# Fitting a minibinder to a bacterial PaaI family thioesterase

How does a small protein grip a surface that is part helix and part exposed strand? The helical face of this bacterial PaaI family thioesterase is rich in alanine and leucine and offers mainly nonpolar contact, while the strand edge offers backbone hydrogen bonds. The 92-residue starting binder lays helices against the first and a strand along the second.

Target sequence: MCTVGGALHGGALMSLADAAGAACAYLNLPPGGSTSTIESKTNFFRAVRGGTVHATSRPLHVGRTLVVVQTDLHDDEHRLVAQTTQTQAVRPPS

Starting binder: GEAYRALIDRVPVEFLERFVESAKEYMEENGDADEESYELIEEAAKKLMEKIIEAVAERQEIEEEEDGDGDGFDPEEAADTTLQVELEIDNQ

Backbone model:
């Protein structure tokens, strides 16, 4: 029993960061392109017990074959609660 | 255009499925699967979908204006899109 109530939804936070980062990568491609995750690493810094989670995803690198995206999650006190960095392989439109 | 509509239709579904599947697997493996957690996942997926659609629509409007203006075009700005999503976690 390593986590008590307050760490509820750690998986939801990770999944949110992963989805937001992938979406950000996708939005930085030409229309019709797609991506797939080559690598993803998430650091968890603080549990979220309530309020609003603010996810900000931005590209760190946009290339022809790779996009690197970082997603920061903050709570309402502007504290960093989690951070994900993803490398996305670029797949051109069919 | 049509290319942007196809992008919108594909992206929300793909990301919804990935988000929901990953979160469900995590909760089931850790014994946290309950109705409140599923509701949070579904709400998060809906808000993420809405933000993606908004971002795509805004990106399309920016590209049209830059085409009309000509010399103000900055490839770095046109290529870099930041996505911001806010999700309420109602855990009183």
């Amino acid at each position: 029993m390593c986590t008590v109530g307050g760490a509820l939804h750690g998986g939801a936070l990770m999944s949110l960061a992963d989805a937001a980062g992938a979406a950000c990568a996708y939005l930085n491609l030409p229309p019709g392109g797609s991506t797939s995750t080559i690598e993803s690493k998430t650091n968890f810094f603080r549990a979220v017990r309530g309020g609003t989670v603010h996810a900000t995803s931005r590209p760190l690198h946009v290339g022809r074959t790779l996009v690197v995206v970082q997603t920061d999650l903050h709570d309402d006190e502007h504290r960093l609660v989690a951070q994900t960095t993803q490398t996305q392989a670029v797949r051109p439109p069919s | 255009g049509e290319a942007y509509r196809a992008l919108i239709d594909r992206v929300p579904v793909e990301f919804l499925e990935r988000f929901v599947e990953s979160a469900k697997e995590y909760m089931e493996e850790n014994g946290d699967a309950d109705e409140e957690s599923y509701e949070l996942i579904e709400e998060a997926a809906k808000k993420l979908m809405e933000k993606i659609i908004e971002a795509v629509a805004e990106r399309q409007e920016i590209e049209e204006e830059e085409d009309g203006d000509g010399d103000g075009f900055d490839p770095e700005e046109a290529a870099d899109t930041t996505l911001q999503v806010e999700l309420e976690i109602d855990n009183q």

All structures here are computed, and every effect on binding comes from a calculation on the modelled interface, not from an experiment. Edits are always to the binder, and each mutant is compared with the parent, the best design up to that point.

## 1. Positions 7 and 19

What do Leu7Asn and Phe19Gln do together? Predicted affinity is about the same, so the parent stays. Leu7 has no steady contact, but Phe19 lies on the target's Ser15, Leu16 and Ala19. Replacing that ring with an amide might seem costly, yet the mutant has no reliable pose, so the contacts cannot explain the tie.

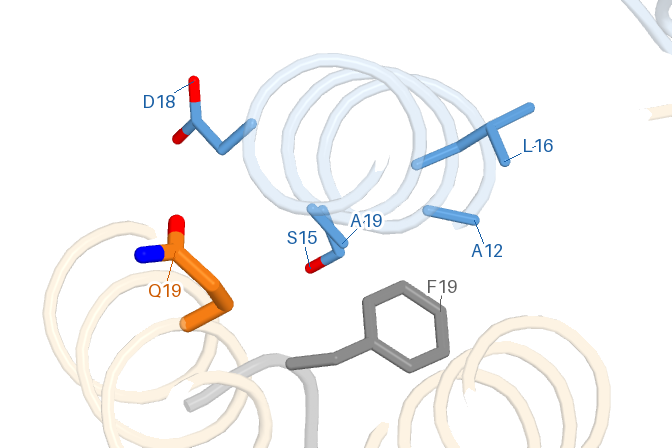
Phe19Gln beside target Ala12, Ser15, Leu16, Asp18 and Ala19, with the old side chain gray, the new one orange and target residues blue. Throughout, dashed lines are the polar contacts of just the one model drawn; only those that persist from model to model count as bonds in the text.

## 2. Position 87

How does Leu87Phe, on the binder's strand, fare? It gives a better predicted binder and becomes the parent. Both residues touch the target's Leu16 and pair backbones with its Val53, but phenylalanine also reaches its Ala55. The larger ring probably fills more of the nonpolar space between the target's helix and strand.

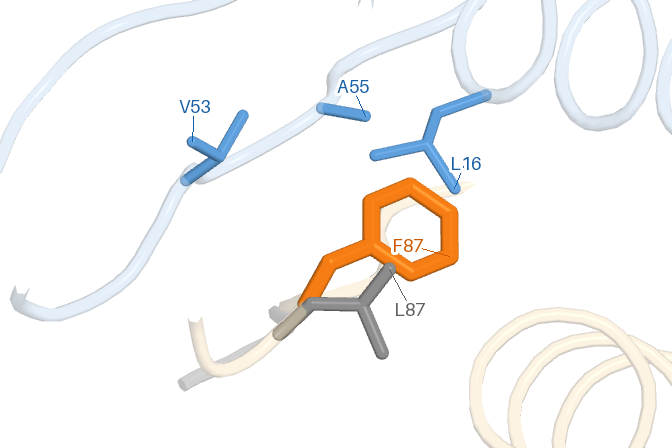
Leu87Phe with target Leu16, Val53 and Ala55.

## 3. Positions 81 and 89

What follows from Thr81Asp with Ile89Thr? Predicted affinity hardly moves, and neither edit is kept. Asp81 leaves the target's Leu27 and Asn28 for its Pro59. Thr89 retains the backbone pairing with target Gly51 and the contact with Val53, trading some nonpolar packing for a further hydrogen bond to Gly51. Gains and losses may cancel.

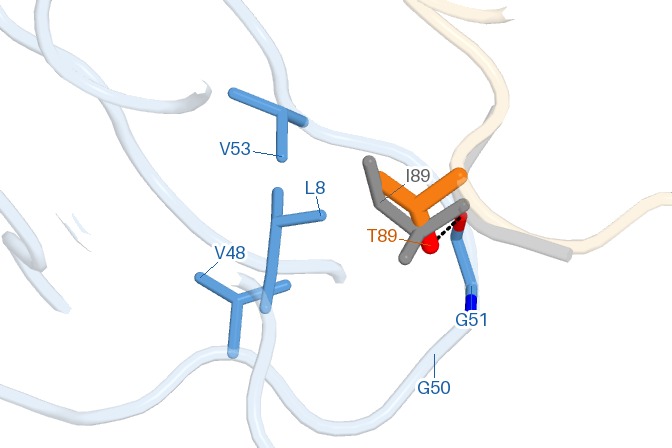
Ile89Thr with target Leu8, Val48, Gly50, Gly51 and Val53.

## 4. Positions 32 and 59

Do Asp32Ser and Arg59Lys make a difference? The mutant is a comparable predicted binder, and the parent stands. Ser32 loses the aspartate's contact with the target's His9, while Lys59 preserves the arginine's hydrogen bond to the backbone of target Leu27. Either long, basic side chain seems able to serve as the donor.

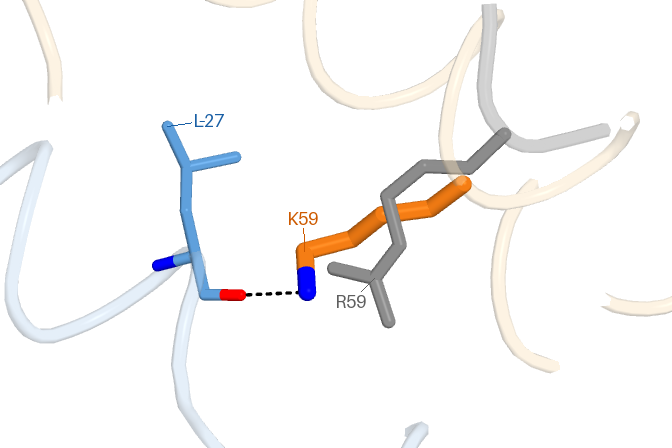
Arg59Lys with target Leu27.

## 5. Positions 12, 32, 86 and 89

What comes of Pro12Ala, Asp32Gln, Glu86Ser and Ile89Leu? Predicted affinity is lower, and all are dropped. Ala12 loses the proline's contact with the target's Tyr26. Ser86 exchanges packing against target Thr52 and His54 for a hydrogen bond to His54. Gln32 still meets target His9, and Leu89 additionally reaches target Leu8 and Val48. The shortened side chains at 12 and 86 are plausible culprits, but neither is isolated.

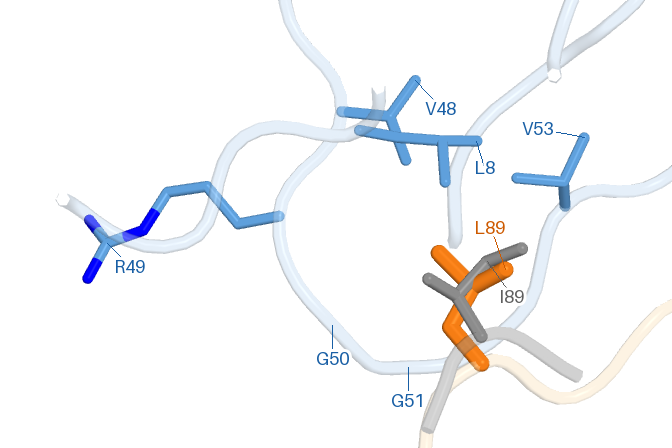
Ile89Leu with target Leu8, Val48, Arg49, Gly50, Gly51 and Val53.

## 6. Positions 86 and 87

How does the strand respond to Glu86Tyr and Phe87Val? The result is a poorer predicted binder, and is discarded. In the parent, Glu86 rests on the target's Thr52 and His54, and Phe87 on its Leu16 and Ala55. No dependable pose emerges for the mutant. Valine may be too short to fill the ring's space, though the tyrosine could also contribute.

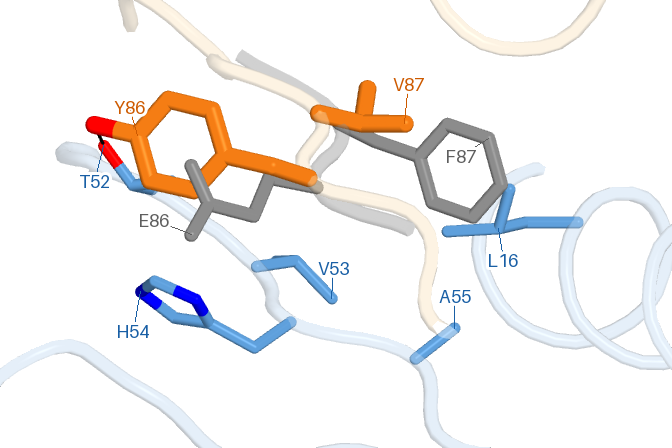
Phe87Val and Glu86Tyr with target Leu16, Thr52, Val53, His54 and Ala55.

## 7. Positions 59 and 80

What happens with Arg59Phe and Asp80Gln? Predicted affinity falls, so the parent remains. Arg59 donates a hydrogen bond to the backbone of target Leu27, and Asp80 touches target Pro59. Unlike lysine, a phenyl ring cannot supply that bond. This may explain the loss, but the mutant's placement is uncertain and Gln80 is not tested separately.

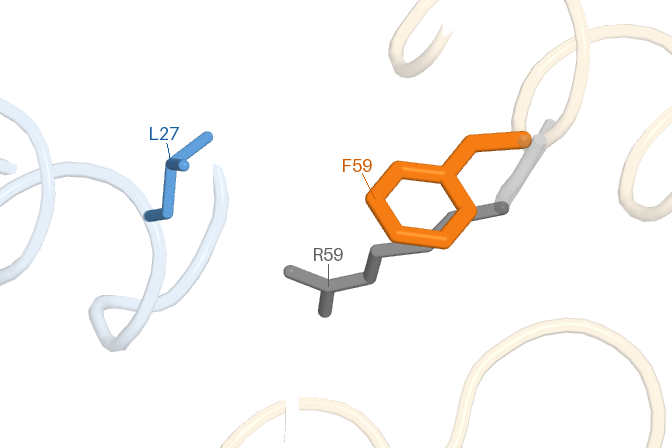
Arg59Phe with target Leu27, the mutant laid onto the parent's pose.

## 8. Positions 10, 19, 52 and 55

What is the effect of Arg10Tyr, Phe19Leu, Ile52Trp and Ala55Phe? This mutant is a poorer predicted binder and is set aside. In the parent, Arg10 meets the target's Tyr26 and Pro31, and Phe19 its Ser15 and Ala19. Binder Ile52 and Ala55 both lie against target Leu27, so large rings there might crowd the helices apart. Without a trustworthy pose, that remains conjecture.

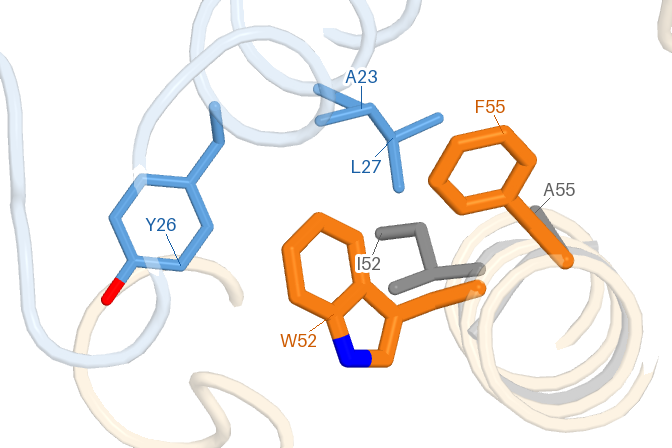
Ile52Trp and Ala55Phe with target Ala23, Tyr26 and Leu27.

## 9. Positions 11, 26, 81 and 85

Where do Val11Ile, Tyr26Ala, Thr81Ile and Val85Thr lead? Predicted affinity is higher, and all four enter the parent. Ile81 keeps the threonine's contacts with target Leu27 and Asn28 and now also packs against Asn28. Binder Ala26 still touches target Gly11 and gains a backbone hydrogen bond to His9. Thr85 preserves the pairing with target Ala55, while Ile11 loses a faint contact with target Tyr26.

Elsewhere, binder Ala23 reaches target Ala12, and binder Phe73 meets target Leu29 and Pro31. Removing the bulky tyrosine may let the helix settle closer, but no single edit can be credited.

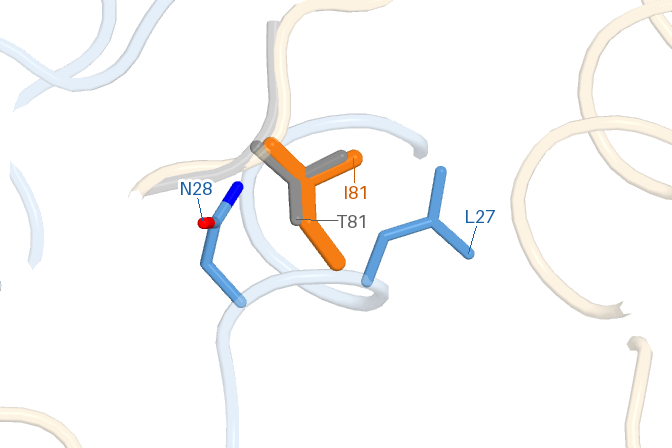
Thr81Ile with target Leu27 and Asn28.

## 10. Positions 27, 30, 41 and 84

What do Met27Phe, Asn30Ser, Ile41Val and Gln84Ser achieve? Predicted affinity is essentially unchanged, and none is retained. The first three loosen the hold on the target's Leu8, His9 and Ala12, including the loss of Asn30's hydrogen bond to His9. Meanwhile, Ser84 replaces packing on target Thr56 with a hydrogen bond, and binder Ala26 gains target Ala12, which may compensate.

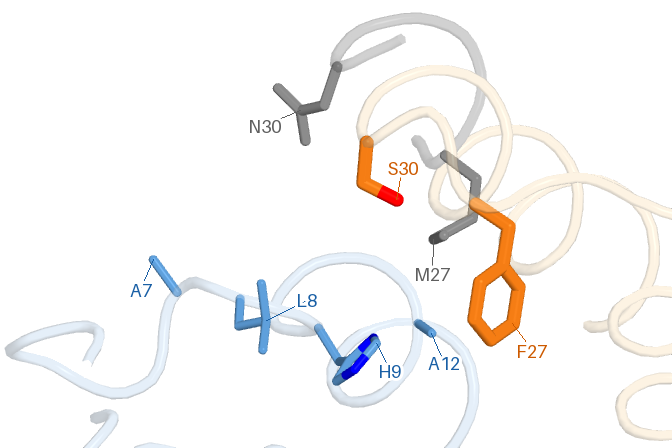
Met27Phe and Asn30Ser with target Ala7, Leu8, His9 and Ala12.

## 11. Positions 73 and 88

How do Phe73Trp and Glu88Arg perform? They yield a better predicted binder, the new parent. Phe73 lies on the target's Leu29, Pro30 and Pro31. Trp73 spreads from Leu29 and Pro30 to Gly33, Val90, Pro92 and Pro93, and hydrogen-bonds to the backbone at Pro30 and Pro31. An indole suits such a site, with a broad face for prolines and an NH for carbonyls.

Nearby, binder Asp74 gains a salt bridge to target Arg64, although binder Asp80 and Ile81 lose some packing. Arg88, like the glutamate, only grazes the target, so tryptophan is the likelier cause, though the edits are not separated.

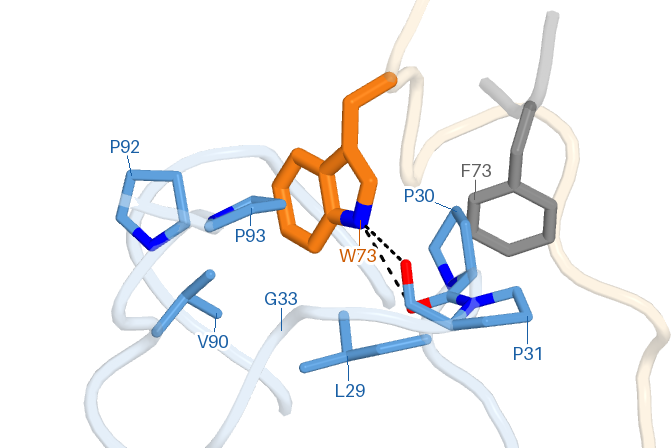
Phe73Trp with target Leu29, Pro30, Pro31, Gly33, Val90, Pro92 and Pro93, the old binder laid onto the new pose.

## 12. Positions 10, 23, 36 and 80

What results from Arg10Tyr, Ala23Ile, Glu36His and Asp80Lys? Predicted affinity is lower, and the parent is kept. Tyr10 touches target Pro31 but forfeits the arginine's hydrogen bonds with target Tyr26 and Gly32. Position 23 shifts from target Ala12 to Ser15, and Lys80 swaps a backbone bond to target Asn28 for contact with Pro59 and Val62. Position 36 stays off the interface. Binder Trp73 also loses its bond to target Pro30, suggesting that the new packing does not repay the lost hydrogen bonds.

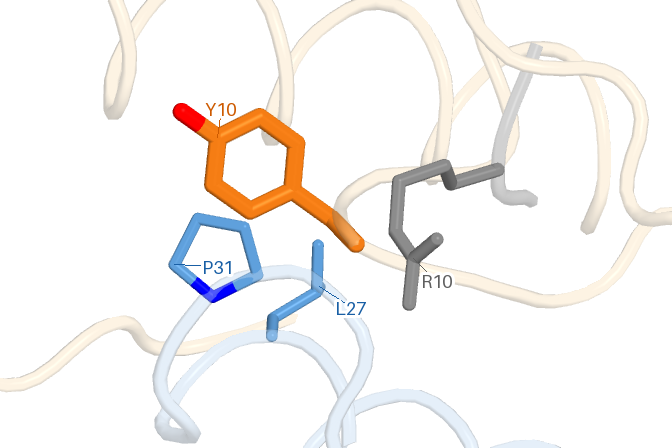
Arg10Tyr with target Leu27 and Pro31, the old binder laid onto the new pose.

## 13. Positions 15 and 76

Do Phe15Leu and Glu76Gln matter? The mutant is an equivalent predicted binder and is not adopted. Leu15 still covers the target's Ala22 and Ala23, giving up Ala19, and position 76 only brushes target Val62 and Gly63 either way. A smaller hydrophobic side chain appears adequate on this alanine patch.

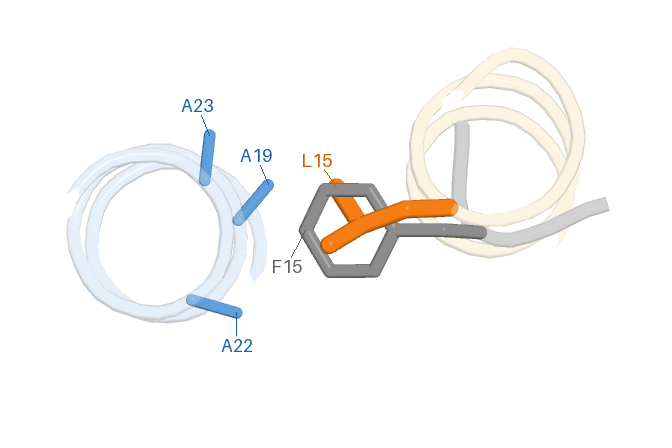
Phe15Leu with target Ala19, Ala22 and Ala23.

## 14. Positions 30 and 32

What does pairing Asn30Ser with Asp32Gln do? Predicted affinity rises, and both edits pass into the parent. The old residues skim the target's His9, whereas both new ones pack against its Leu8, which binder Met27 releases. Binder Thr85 also gains target Leu16. An uncharged glutamine may suit a leucine neighbour better than aspartate does. Yet each edit has appeared in a mutant that did not improve, so the benefit seems to depend on the pairing or its surroundings.

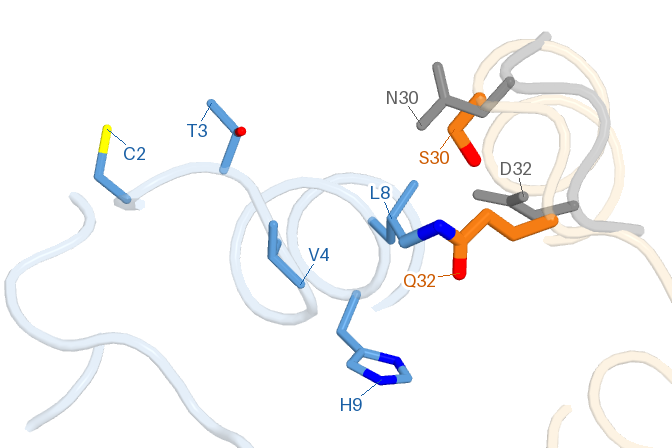
Asp32Gln and Asn30Ser with target Cys2, Thr3, Val4, Leu8 and His9.

## 15. Positions 82 and 86

How do Thr82Glu and Glu86Ser fare? They make a poorer predicted binder and are rejected. Glu82 packs against target Arg58, which threonine scarcely touches, but forms no salt bridge. Position 86 moves from target Thr52 to His54, and binder Phe15 and Gln32 lose target Tyr26 and Leu8, respectively. Every mutant replacing Glu86 has done worse, hinting that its reach to Thr52 helps, though other edits always accompany the change.

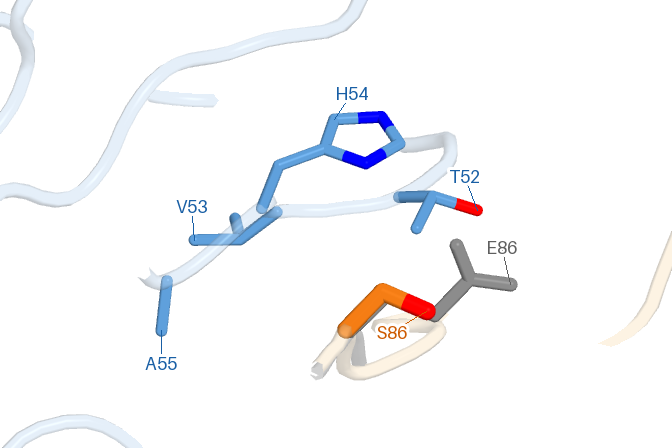
Glu86Ser with target Thr52, Val53, His54 and Ala55.

## 16. Positions 56 and 89

What do Val56Met and Ile89Leu bring? Predicted affinity stays level, and the parent continues. Methionine rests on target Leu27, which valine hardly reaches. Leu89 keeps the isoleucine's contacts and adds target Val48, while binder Thr85 loses target Leu16. The added packing brings no evident net benefit.

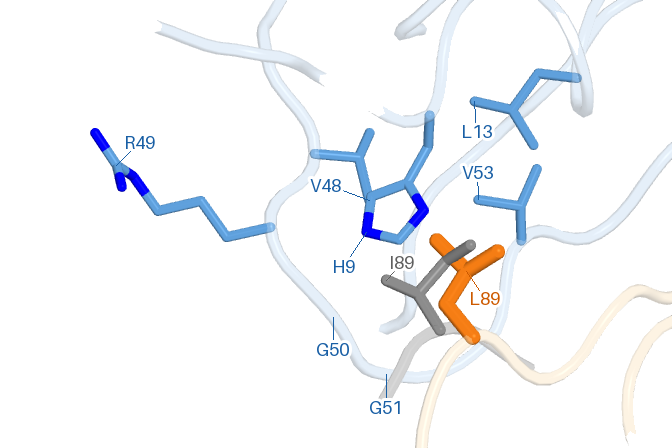
Ile89Leu with target His9, Leu13, Val48, Arg49, Gly50, Gly51 and Val53.

## 17. Positions 55 and 89

And if Ile89Leu comes with Ala55Leu? Predicted affinity is lower, so neither is kept. Leu55 presses on target Leu27, which alanine only grazes, and Leu89 trades target His9 for Val48 and Val53. Binder Arg59 gains backbone partners, but binder Gln32, Asp80 and Thr85 lose target Leu8, Asn28 and Leu16, respectively. Extra bulk at 55 may shift the binder's seating.

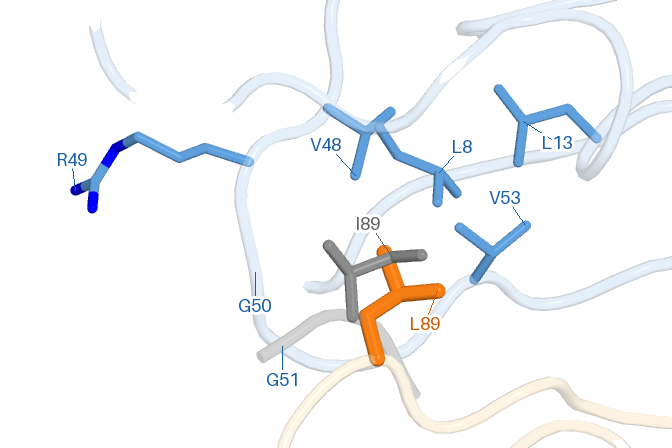
Ile89Leu with target Leu8, Leu13, Val48, Arg49, Gly50, Gly51 and Val53.

## 18. Position 89

What does Ile89Leu do alone? It gives a similar predicted binder, and the parent is retained. Leucine adds target Val48 and Val53 while keeping His9, Gly50 and the backbone pairing with Gly51. Since this edit is neutral by itself, the loss in mutant 17 points to Ala55Leu.

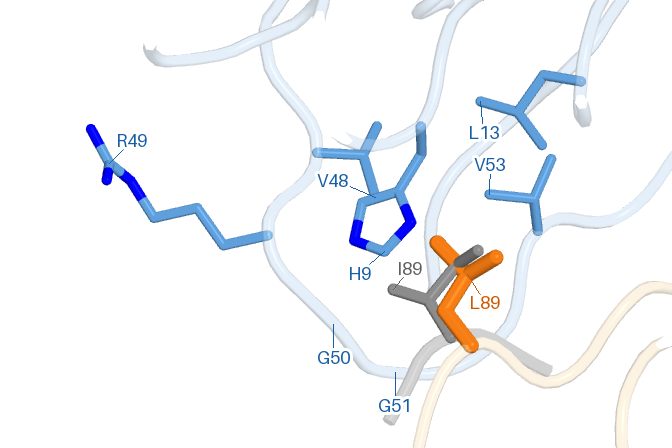
Ile89Leu with target His9, Leu13, Val48, Arg49, Gly50, Gly51 and Val53.

## 19. Positions 48 and 87

What happens with Leu48Gln and Phe87Leu? Predicted affinity is far lower, and the mutant is discarded. In the parent, Leu48 covers target Ala20, and Phe87 nestles against target Ala12, Leu13 and Leu16. The mutant has no credible pose. Leu87 undoes an earlier gain but was accommodated in the starting binder, so placing a polar amide at nonpolar position 48 probably adds to the damage.

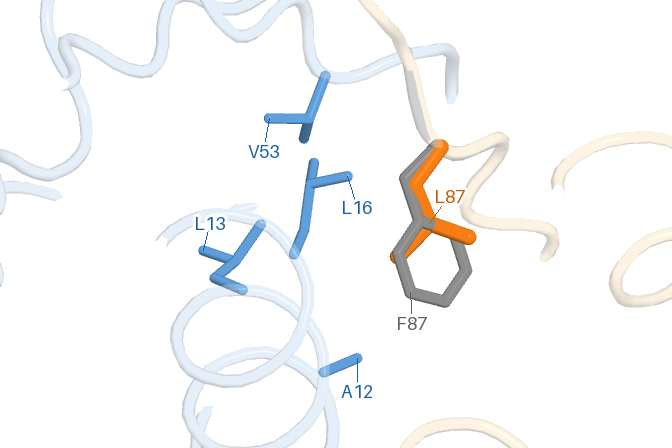
Phe87Leu with target Ala12, Leu13, Leu16 and Val53.

## The resulting design

The best design is mutant 14, a far better predicted binder than the start, with a confidently modelled interface. It carries Val11Ile, Tyr26Ala, Asn30Ser, Asp32Gln, Phe73Trp, Thr81Ile, Val85Thr, Leu87Phe and Glu88Arg.

Final binder: GEAYRALIDRIPVEFLERFVESAKEAMEESGQADEESYELIEEAAKKLMEKIIEAVAERQEIEEEEDGDGDGWDPEEAADITLQTEFRIDNQ

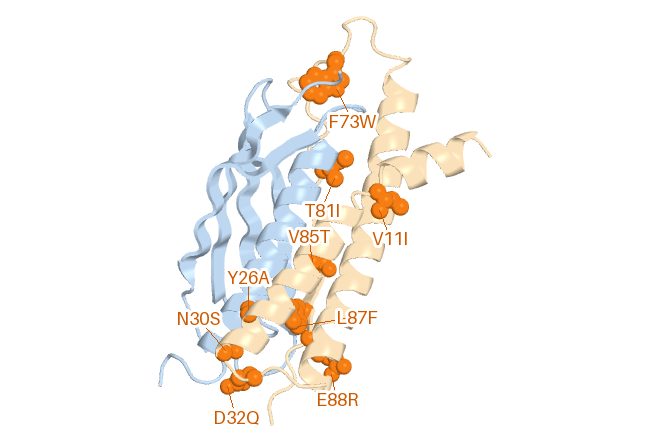
The final complex, with the target pale blue, the binder pale orange and side chains that differ from the start as orange spheres.

## What this target wants

The predictions favor a binder strand whose positions 83, 85, 87 and 89 pair with the backbone of target Ser57, Ala55, Val53 and Gly51. Phenylalanine at 87, against target Leu16, is the one gain traced to a single edit, while 89 accepts isoleucine or leucine. Tryptophan at 73 appears to suit the target's proline-rich loops, with binder Asp74 facing target Arg64.

Across the target's helices, the favored design places hydrophobic side chains at binder positions 15, 19, 48, 52 and 83, small ones at 23, 26 and 55, and Ser30 and Gln32 beside target Leu8. It keeps a long hydrogen-bond donor at 59, along with Arg10 and Glu86.

The predictions disfavor bulk at 55, a smaller residue at 87 and, less certainly because these edits come in groups, a polar residue at 48, an aromatic one at 10 or 59, and replacement of Glu86.